# Designing a minibinder against an HPt domain-containing protein

The target is an HPt domain-containing protein from an unclassified Mortierella.

Target sequence: MDDEDEFSKNLVHNYFEQAQSAFDDMDAAMSSSDLAALSRLGHFLKGSSAQLGVLKVKASCEKLQYYGQGKDAQGQHSHISNEEAEKQIRILLVQMRREYDEAESYLRDFYREESPLSQE

Starting binder: SLRRKIRKAYRKVKKVYKARKRAAAGGASLSESTMLEITFGILQEGEKAIANFDNLTEDQLKQTLARLRLALRPARQ

Computed backbone of the complex, before any changes:
Amino acid sequence: MDDEDEFSKNLVHNYFEQAQSAFDDMDAAMSSSDLAALSRLGHFLKGSSAQLGVLKVKASCEKLQYYGQGKDAQGQHSHISNEEAEKQIRILLVQMRREYDEAESYLRDFYREESPLSQE
Amino acid sequence: SLRRKIRKAYRKVKKVYKARKRAAAGGASLSESTMLEITFGILQEGEKAIANFDNLTEDQLKQTLARLRLALRPARQ
């Protein structure tokens, strides 16, 4: 356990916390049909994912950001209705959660993460 | 120096990525696909950092090095 392992542990732990908080907030925003919040959350998680190379989540977050702005998946102005945007976002969140779970599983194995000595 | 360490780690990650991609040629498992994705993404961020060294703080350089080294760590067995 050296300084570089601890630094890498902090990077990965921070990402996990940020992602979990973002997913919880996305669920809340969907419940209130808050497309602006969904766009902001997509922008936030996109940056966090890019830094750790979690590219599938990054790409899904970019689509989420665009749908929350009333754009299509490629970011083109398309005048989609709020109802259509919410439909696409609902499908996207299912895929994004799967992509995230795959990355989390890989990063946890990489990181040696277990319950730290049952210390809670 | 941090810049020299980053370039060295970047070259190692690039070599590792090519080897991992070659080993998965014929079909990657789900975990291998995720490994390739993350390795490639970290490689891209390292390349961007190298192109932009003059604009990065010491803390940003340290984080860049840590991310590159994260990609080099072997998976737990």

Every structure and outcome here is a prediction from modeled complexes of target and binder, not a measurement.

1. Problem: Choose one label for the predicted effect of the binder swap Q63E: beneficial, detrimental, or neutral. Solution: Detrimental, by a wide margin. Q63, on binder helix 3, rests against target F7, and with glutamate there the binder cannot be placed reliably. A charge may be costly beside an aromatic ring, but no dependable contacts are available to confirm this. The starting design remains the incumbent, the best so far.

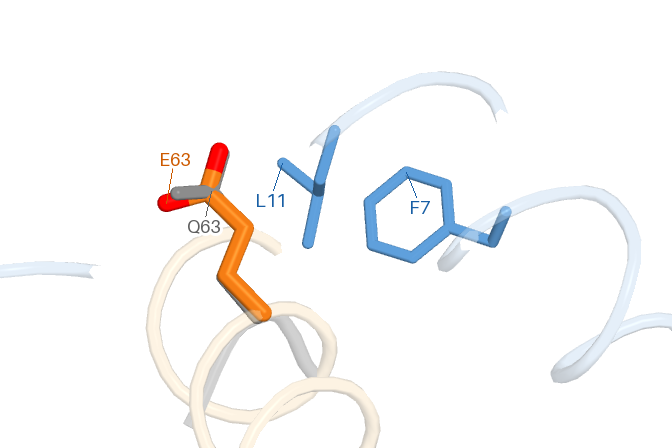
Q63E near target F7 and L11, with the old side chain gray, the new one orange and target residues blue. Dashes in these pictures mark polar contacts in a single prediction; the description keeps to bonds found in a majority of the models.

2. Problem: Judge the S31P mutant: does predicted binding drop? Solution: Yes, it drops sharply. S31, on binder helix 2, has no steady target contact. Proline only grazes target Y106, while binder R67 loses its contact with target L52. Proline restricts the backbone and may shift how the helices sit. The swap is set aside.

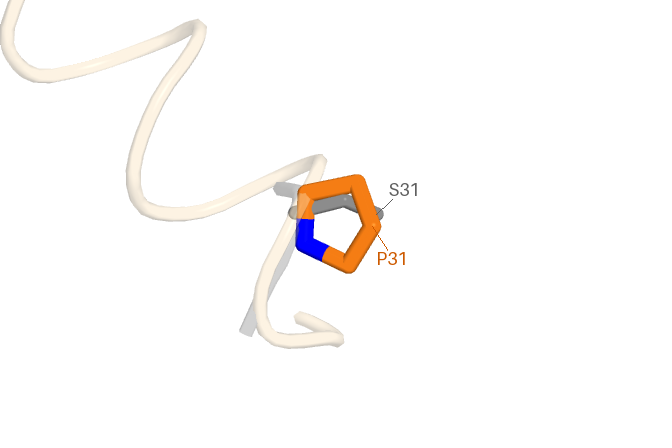
S31P, with no target residue close enough to be drawn.

3. Problem: Would ordering V16A/S31P/D59L/Q63E be expected to give me a better binder than I have now? Solution: Yes, a better binder is predicted, and it becomes the incumbent. E63 lies against target F7 and L11, P31 brushes target Y106, and binder R76 no longer sits near the like charge of target R112. A16 on helix 1 and L59 on helix 3, like their predecessors, make no steady target contact. Two of these swaps fare badly alone, so context evidently matters, but none of the four can take individual credit.

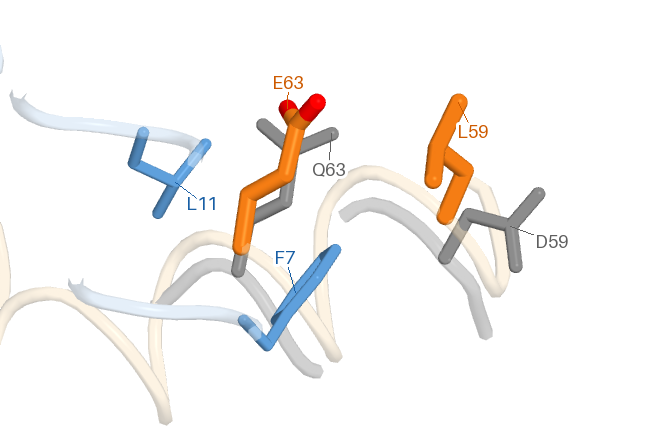
Q63E and D59L with target F7 and L11.

4. Problem: Does the P74L mutant gain or lose predicted affinity? Solution: It gains a great deal and becomes the incumbent. P74, on helix 3, hardly reaches target F110, whereas leucine settles against both target Y106 and F110. Leucine probably helps by covering these rings, and removing proline may also steady the helix. Other contacts shift: binder P31 and R73 now press on target Y106 and D5, respectively, and binder K48 nears the like-charged target K58. Binder I38, K62 and L70 ease off target G53, F7 and V12.

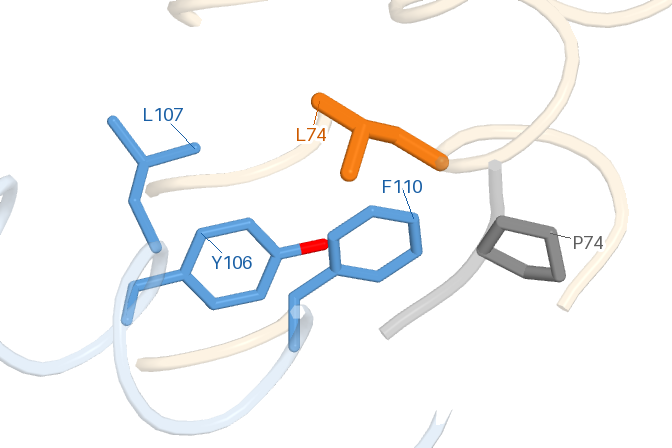
P74L with target Y106, L107 and F110.

5. Problem: Is E63Q positive, negative, or null for predicted affinity? Solution: Null, most likely. The restored glutamine meets target F7 and L11 just as glutamate does, so the charge seems unimportant in this background. The incumbent keeps E63.

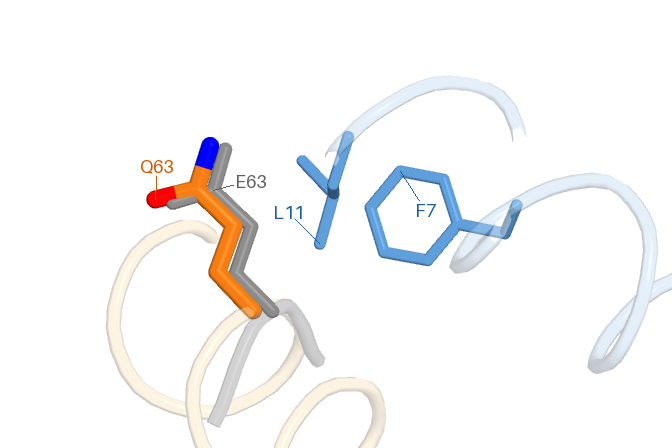
E63Q with target F7 and L11.

6. Problem: Could P31A give the binder a tighter modeled hold on the target? Solution: No, the predicted hold stays similar. Alanine preserves the contact with target Y106, suggesting that the proline ring is dispensable. P31 stays.

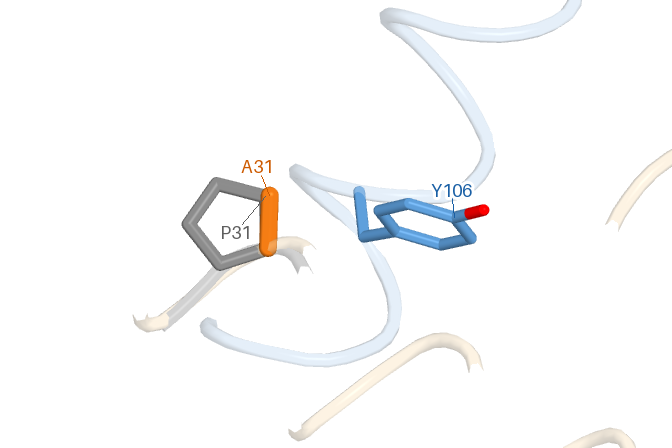
P31A with target Y106.

7. Problem: Which label fits the prediction for K12E/A19I/T34I/E63Q: beneficial, detrimental, or neutral? Solution: Neutral. On helix 2, I34 keeps threonine's contact with target Y106 and also reaches target E102. Q63 still meets target F7 and L11, and the two helix 1 positions have no steady target contact before or after. The added contact comes with no net gain, and the incumbent stands.

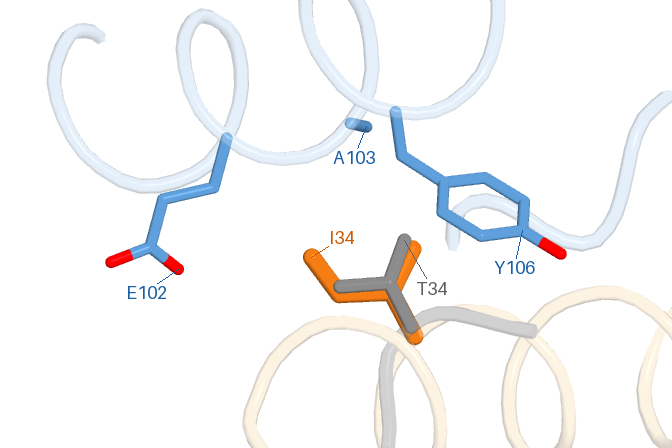
T34I with target E102, A103 and Y106.

8. Problem: Judge the E37R mutant: does computed binding drop? Solution: No, it holds steady. E37, on helix 2, lies against target L55 and K56 and hydrogen-bonds to their backbone. Arginine gives up those bonds and puts a like charge against K56, but forms a salt bridge with target E102. The losses and the gain plausibly cancel. E37 is retained.

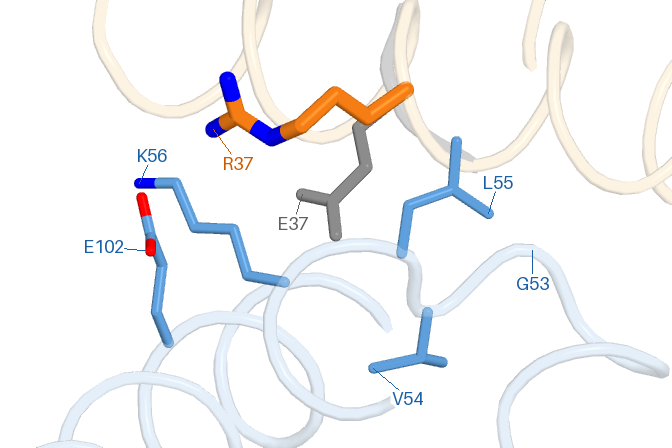
E37R with target G53, V54, L55, K56 and E102.

9. Problem: Should I expect a better binder if I order I42Y/L65I/L70H/R73H? Solution: No, a far worse one is predicted, with no trustworthy placement on the target. In the incumbent, I42 meets target L52, L70 and R73 meet target F110, and R73 forms a salt bridge with target D5. L65 has no steady contact. Bulkier or more polar rings may spoil the nonpolar fit, and mostly uncharged histidine replaces arginine poorly, but blame cannot be apportioned. All four swaps are dropped.

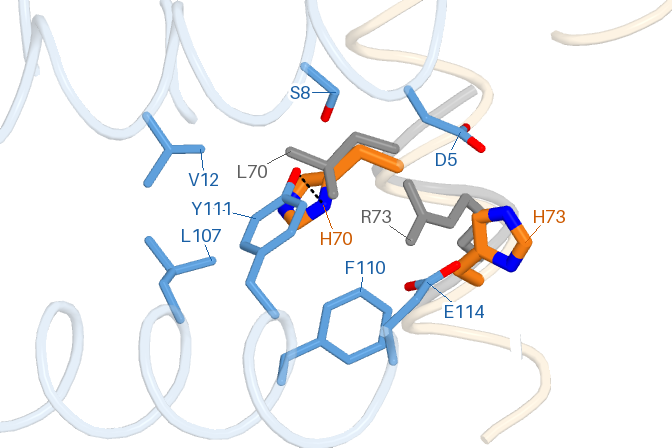
L70H and R73H with target D5, S8, V12, L107, F110 and Y111.

10. Problem: Tell me whether Q77E gains or loses predicted affinity. Solution: Neither; it is about unchanged. Q77, in the binder's terminal loop, hydrogen-bonds to target Y106 and leans on target F110. Glutamate keeps only the F110 contact, so that hydrogen bond appears expendable. Q77 stays.

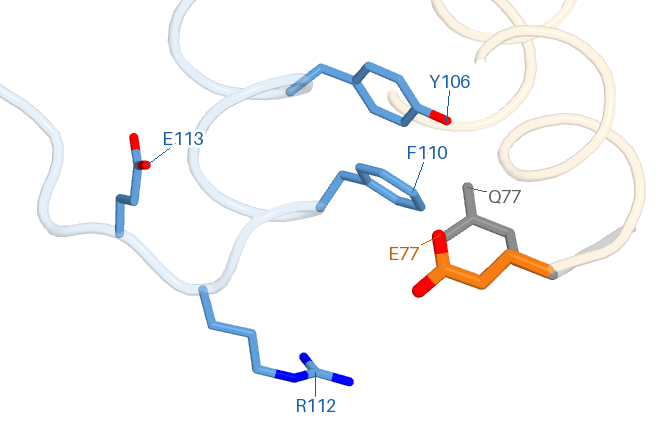
Q77E with target Y106, F110, R112 and E113.

11. Problem: Rate L65A as positive, negative, or null for predicted affinity. Solution: Null, most likely. L65, on helix 3, has no steady target partner, and alanine only skims target E4. Elsewhere, salt bridges appear from binder K5 to target E4 and from binder R69 to target D5. They may add little because water competes for surface charges. The incumbent is unchanged.

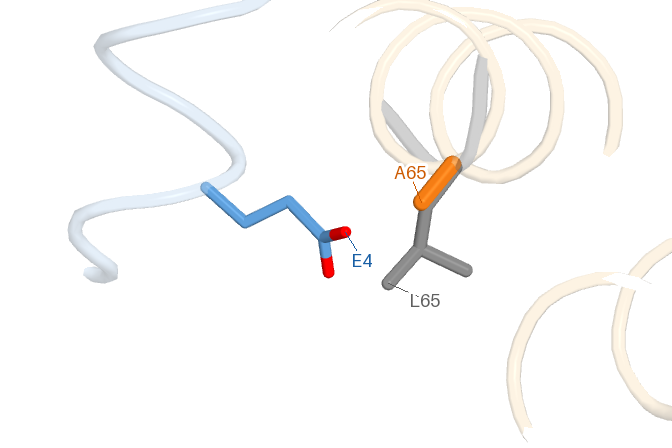
L65A with target E4.

12. Problem: Could L70A tighten the binder's predicted hold? Solution: No, the modeled hold is much looser. Leucine reaches from helix 3 to target F110, while alanine makes only glancing contact with target S8, F110 and Y111. Binder A66 also loses its contact with target S8. The short side chain probably leaves a nonpolar space underfilled, and L70 is kept.

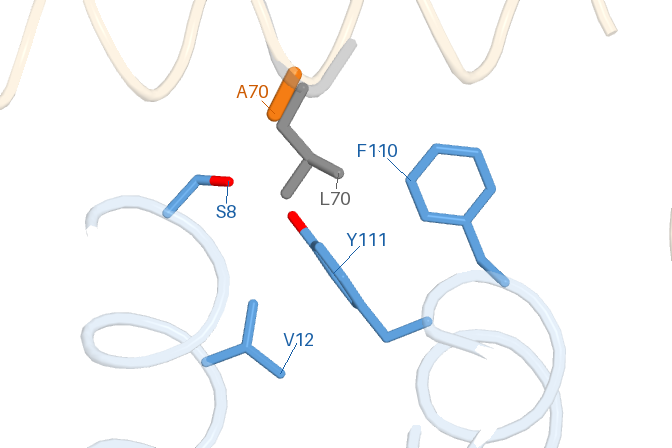
L70A with target S8, V12, F110 and Y111.

13. Problem: Choose one label for G41N as modeled: beneficial, detrimental, or neutral. Solution: Strongly detrimental. G41, on helix 2, lightly touches target A50, G53 and L55, and the mutant finds no convincing bound arrangement. Having no side chain, glycine probably lets the helix approach where asparagine has no room. G41 stays.

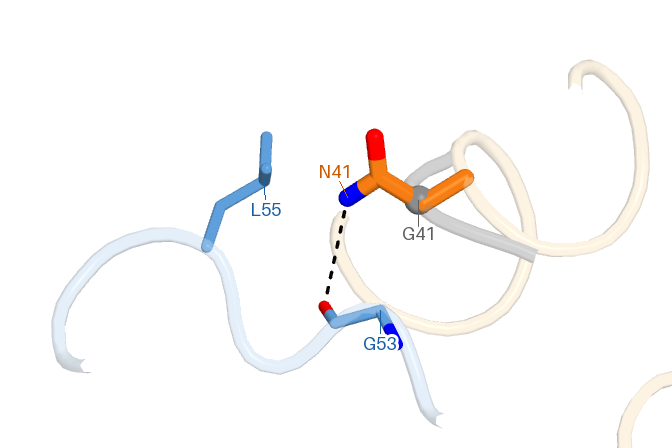
G41N with target G53 and L55.

14. Problem: Judge P31M/E37R/L59V/L70Y: does predicted binding drop? Solution: Yes, it drops steeply. Y70 trades leucine's contact with target F110 for target S8, V12, L52 and L107, including a hydrogen bond to the L52 backbone. M31 adds target D109 to its Y106 contact, and R37 again exchanges backbone bonds for a salt bridge. Meanwhile, V59 loses a faint touch on target F7, binder E63 leaves target F7 and L11, and binder A66 leaves target S8. Tyrosine may be wedging helix 3 away, though this mutant does not isolate it. The incumbent stands.

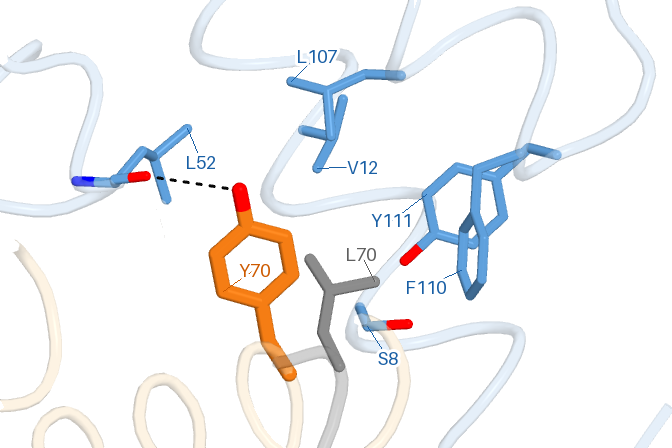
L70Y with target S8, V12, L52, L107, F110 and Y111.

15. Problem: Would ordering K62F give me a better binder, going by the prediction? Solution: No, an equivalent one is expected. K62, on helix 3, just brushes target F7, while phenylalanine lies against both target E4 and F7. The contacts do not explain why this brings no gain. K62 is retained.

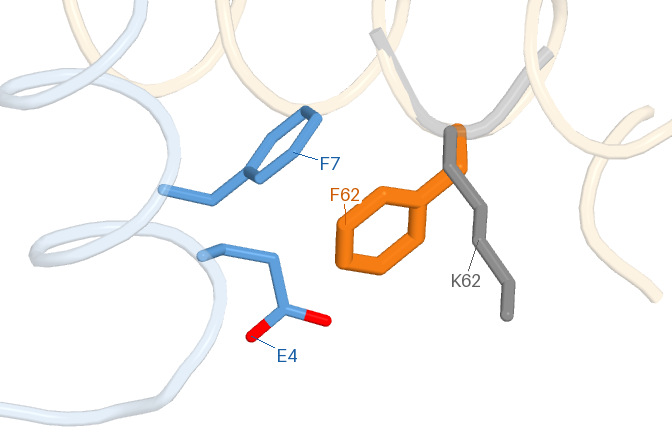
K62F with target E4 and F7.

16. Problem: Does P31R/E37F/F40M/I42K gain or lose computed affinity? Solution: It loses heavily, and its position on the target becomes uncertain. All four swaps lie on helix 2, where P31 meets target Y106 and F40 grazes target L55. Phenylalanine cannot reproduce E37's hydrogen bonds to the target backbone, and lysine brings a charge to where I42 meets the nonpolar target L52. Either could contribute, but neither is tested alone. The mutant is set aside.

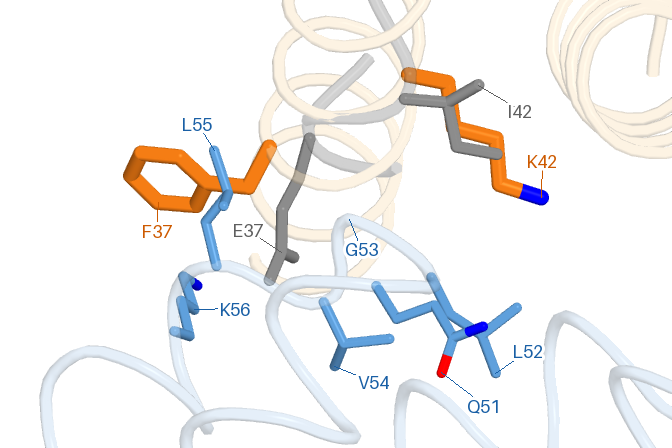
E37F and I42K with target Q51 through K56.

17. Problem: How does P31M rate for predicted affinity: positive, negative, or null? Solution: Null, most likely. Methionine touches target Y106 more lightly than proline does, at no apparent cost, and the incumbent stays. With P31M and E37R each neutral alone, suspicion in mutant 14 falls more on L70Y, although L59V or the combination could matter.

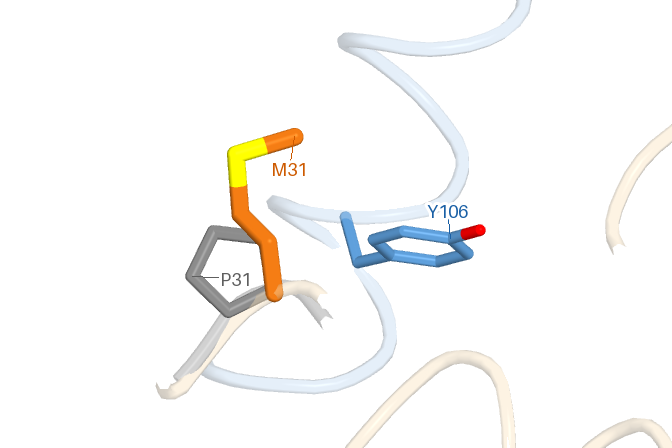
P31M with target Y106.

18. Problem: Could E45M/A66V/R69A/L70A give a tighter modeled hold? Solution: No, a far looser hold is predicted. On helix 2, position 45 shifts from target A50 to Q51. On helix 3, V66 keeps alanine's contacts with target F7 and S8, A69 loses the salt bridge to target E4, and A70 again hardly reaches target F110. Binder R73 also stops pressing on target D5. L70A is very damaging alone and could account for the result, leaving the other swaps unresolved. None is kept.

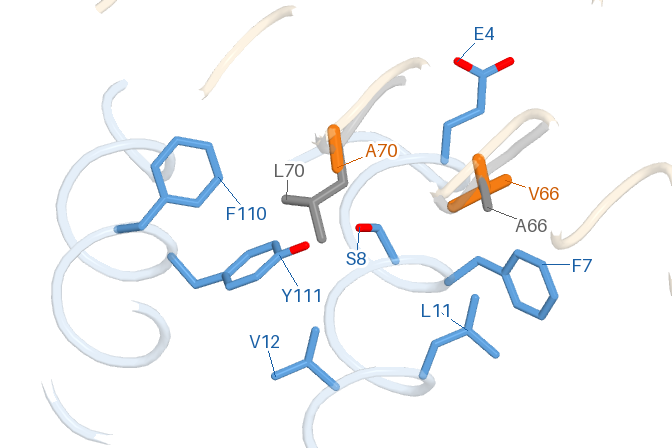
A66V and L70A with target E4, F7, S8, L11, V12, F110 and Y111.

The best design overall is mutant 4, which carries V16A/S31P/D59L/Q63E/P74L and is predicted to bind far better than the start.

Final binder: SLRRKIRKAYRKVKKAYKARKRAAAGGASLPESTMLEITFGILQEGEKAIANFDNLTELQLKETLARLRLALRLARQ

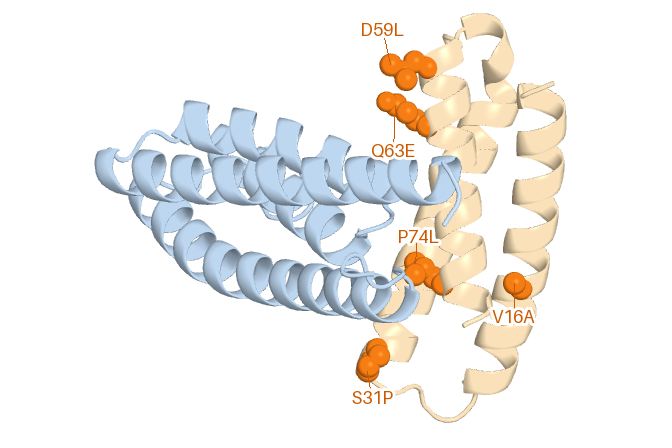
The final complex, with the target pale blue, the binder pale orange and side chains that differ from the start as orange spheres.

The predictions favor a binder whose helices 2 and 3 cover target Y106 and F110 with nonpolar side chains. The clearest evidence is for leucine at binder positions 70 and 74, with P31, T34, M35 and I38 also meeting target Y106. Glycine is favored at binder position 41, close to the target's G53 loop. The best design also sets I42 and R67 against target L52, lays E63 and A66 against target F7, and pairs R69 and R73 with target E4 and D5, though the separate worth of these contacts is untested.

In that design, the predictions tolerate the single swaps tried at binder positions 31, 37, 62, 63, 65 and 77, and added contacts do not by themselves bring a gain. They disfavor proline at 74, alanine at 70 and asparagine at 41. Less certainly, since the evidence comes from combined swaps, they argue against histidine or tyrosine at 70 and tyrosine or lysine at 42, where medium-sized aliphatic side chains look the safer choice.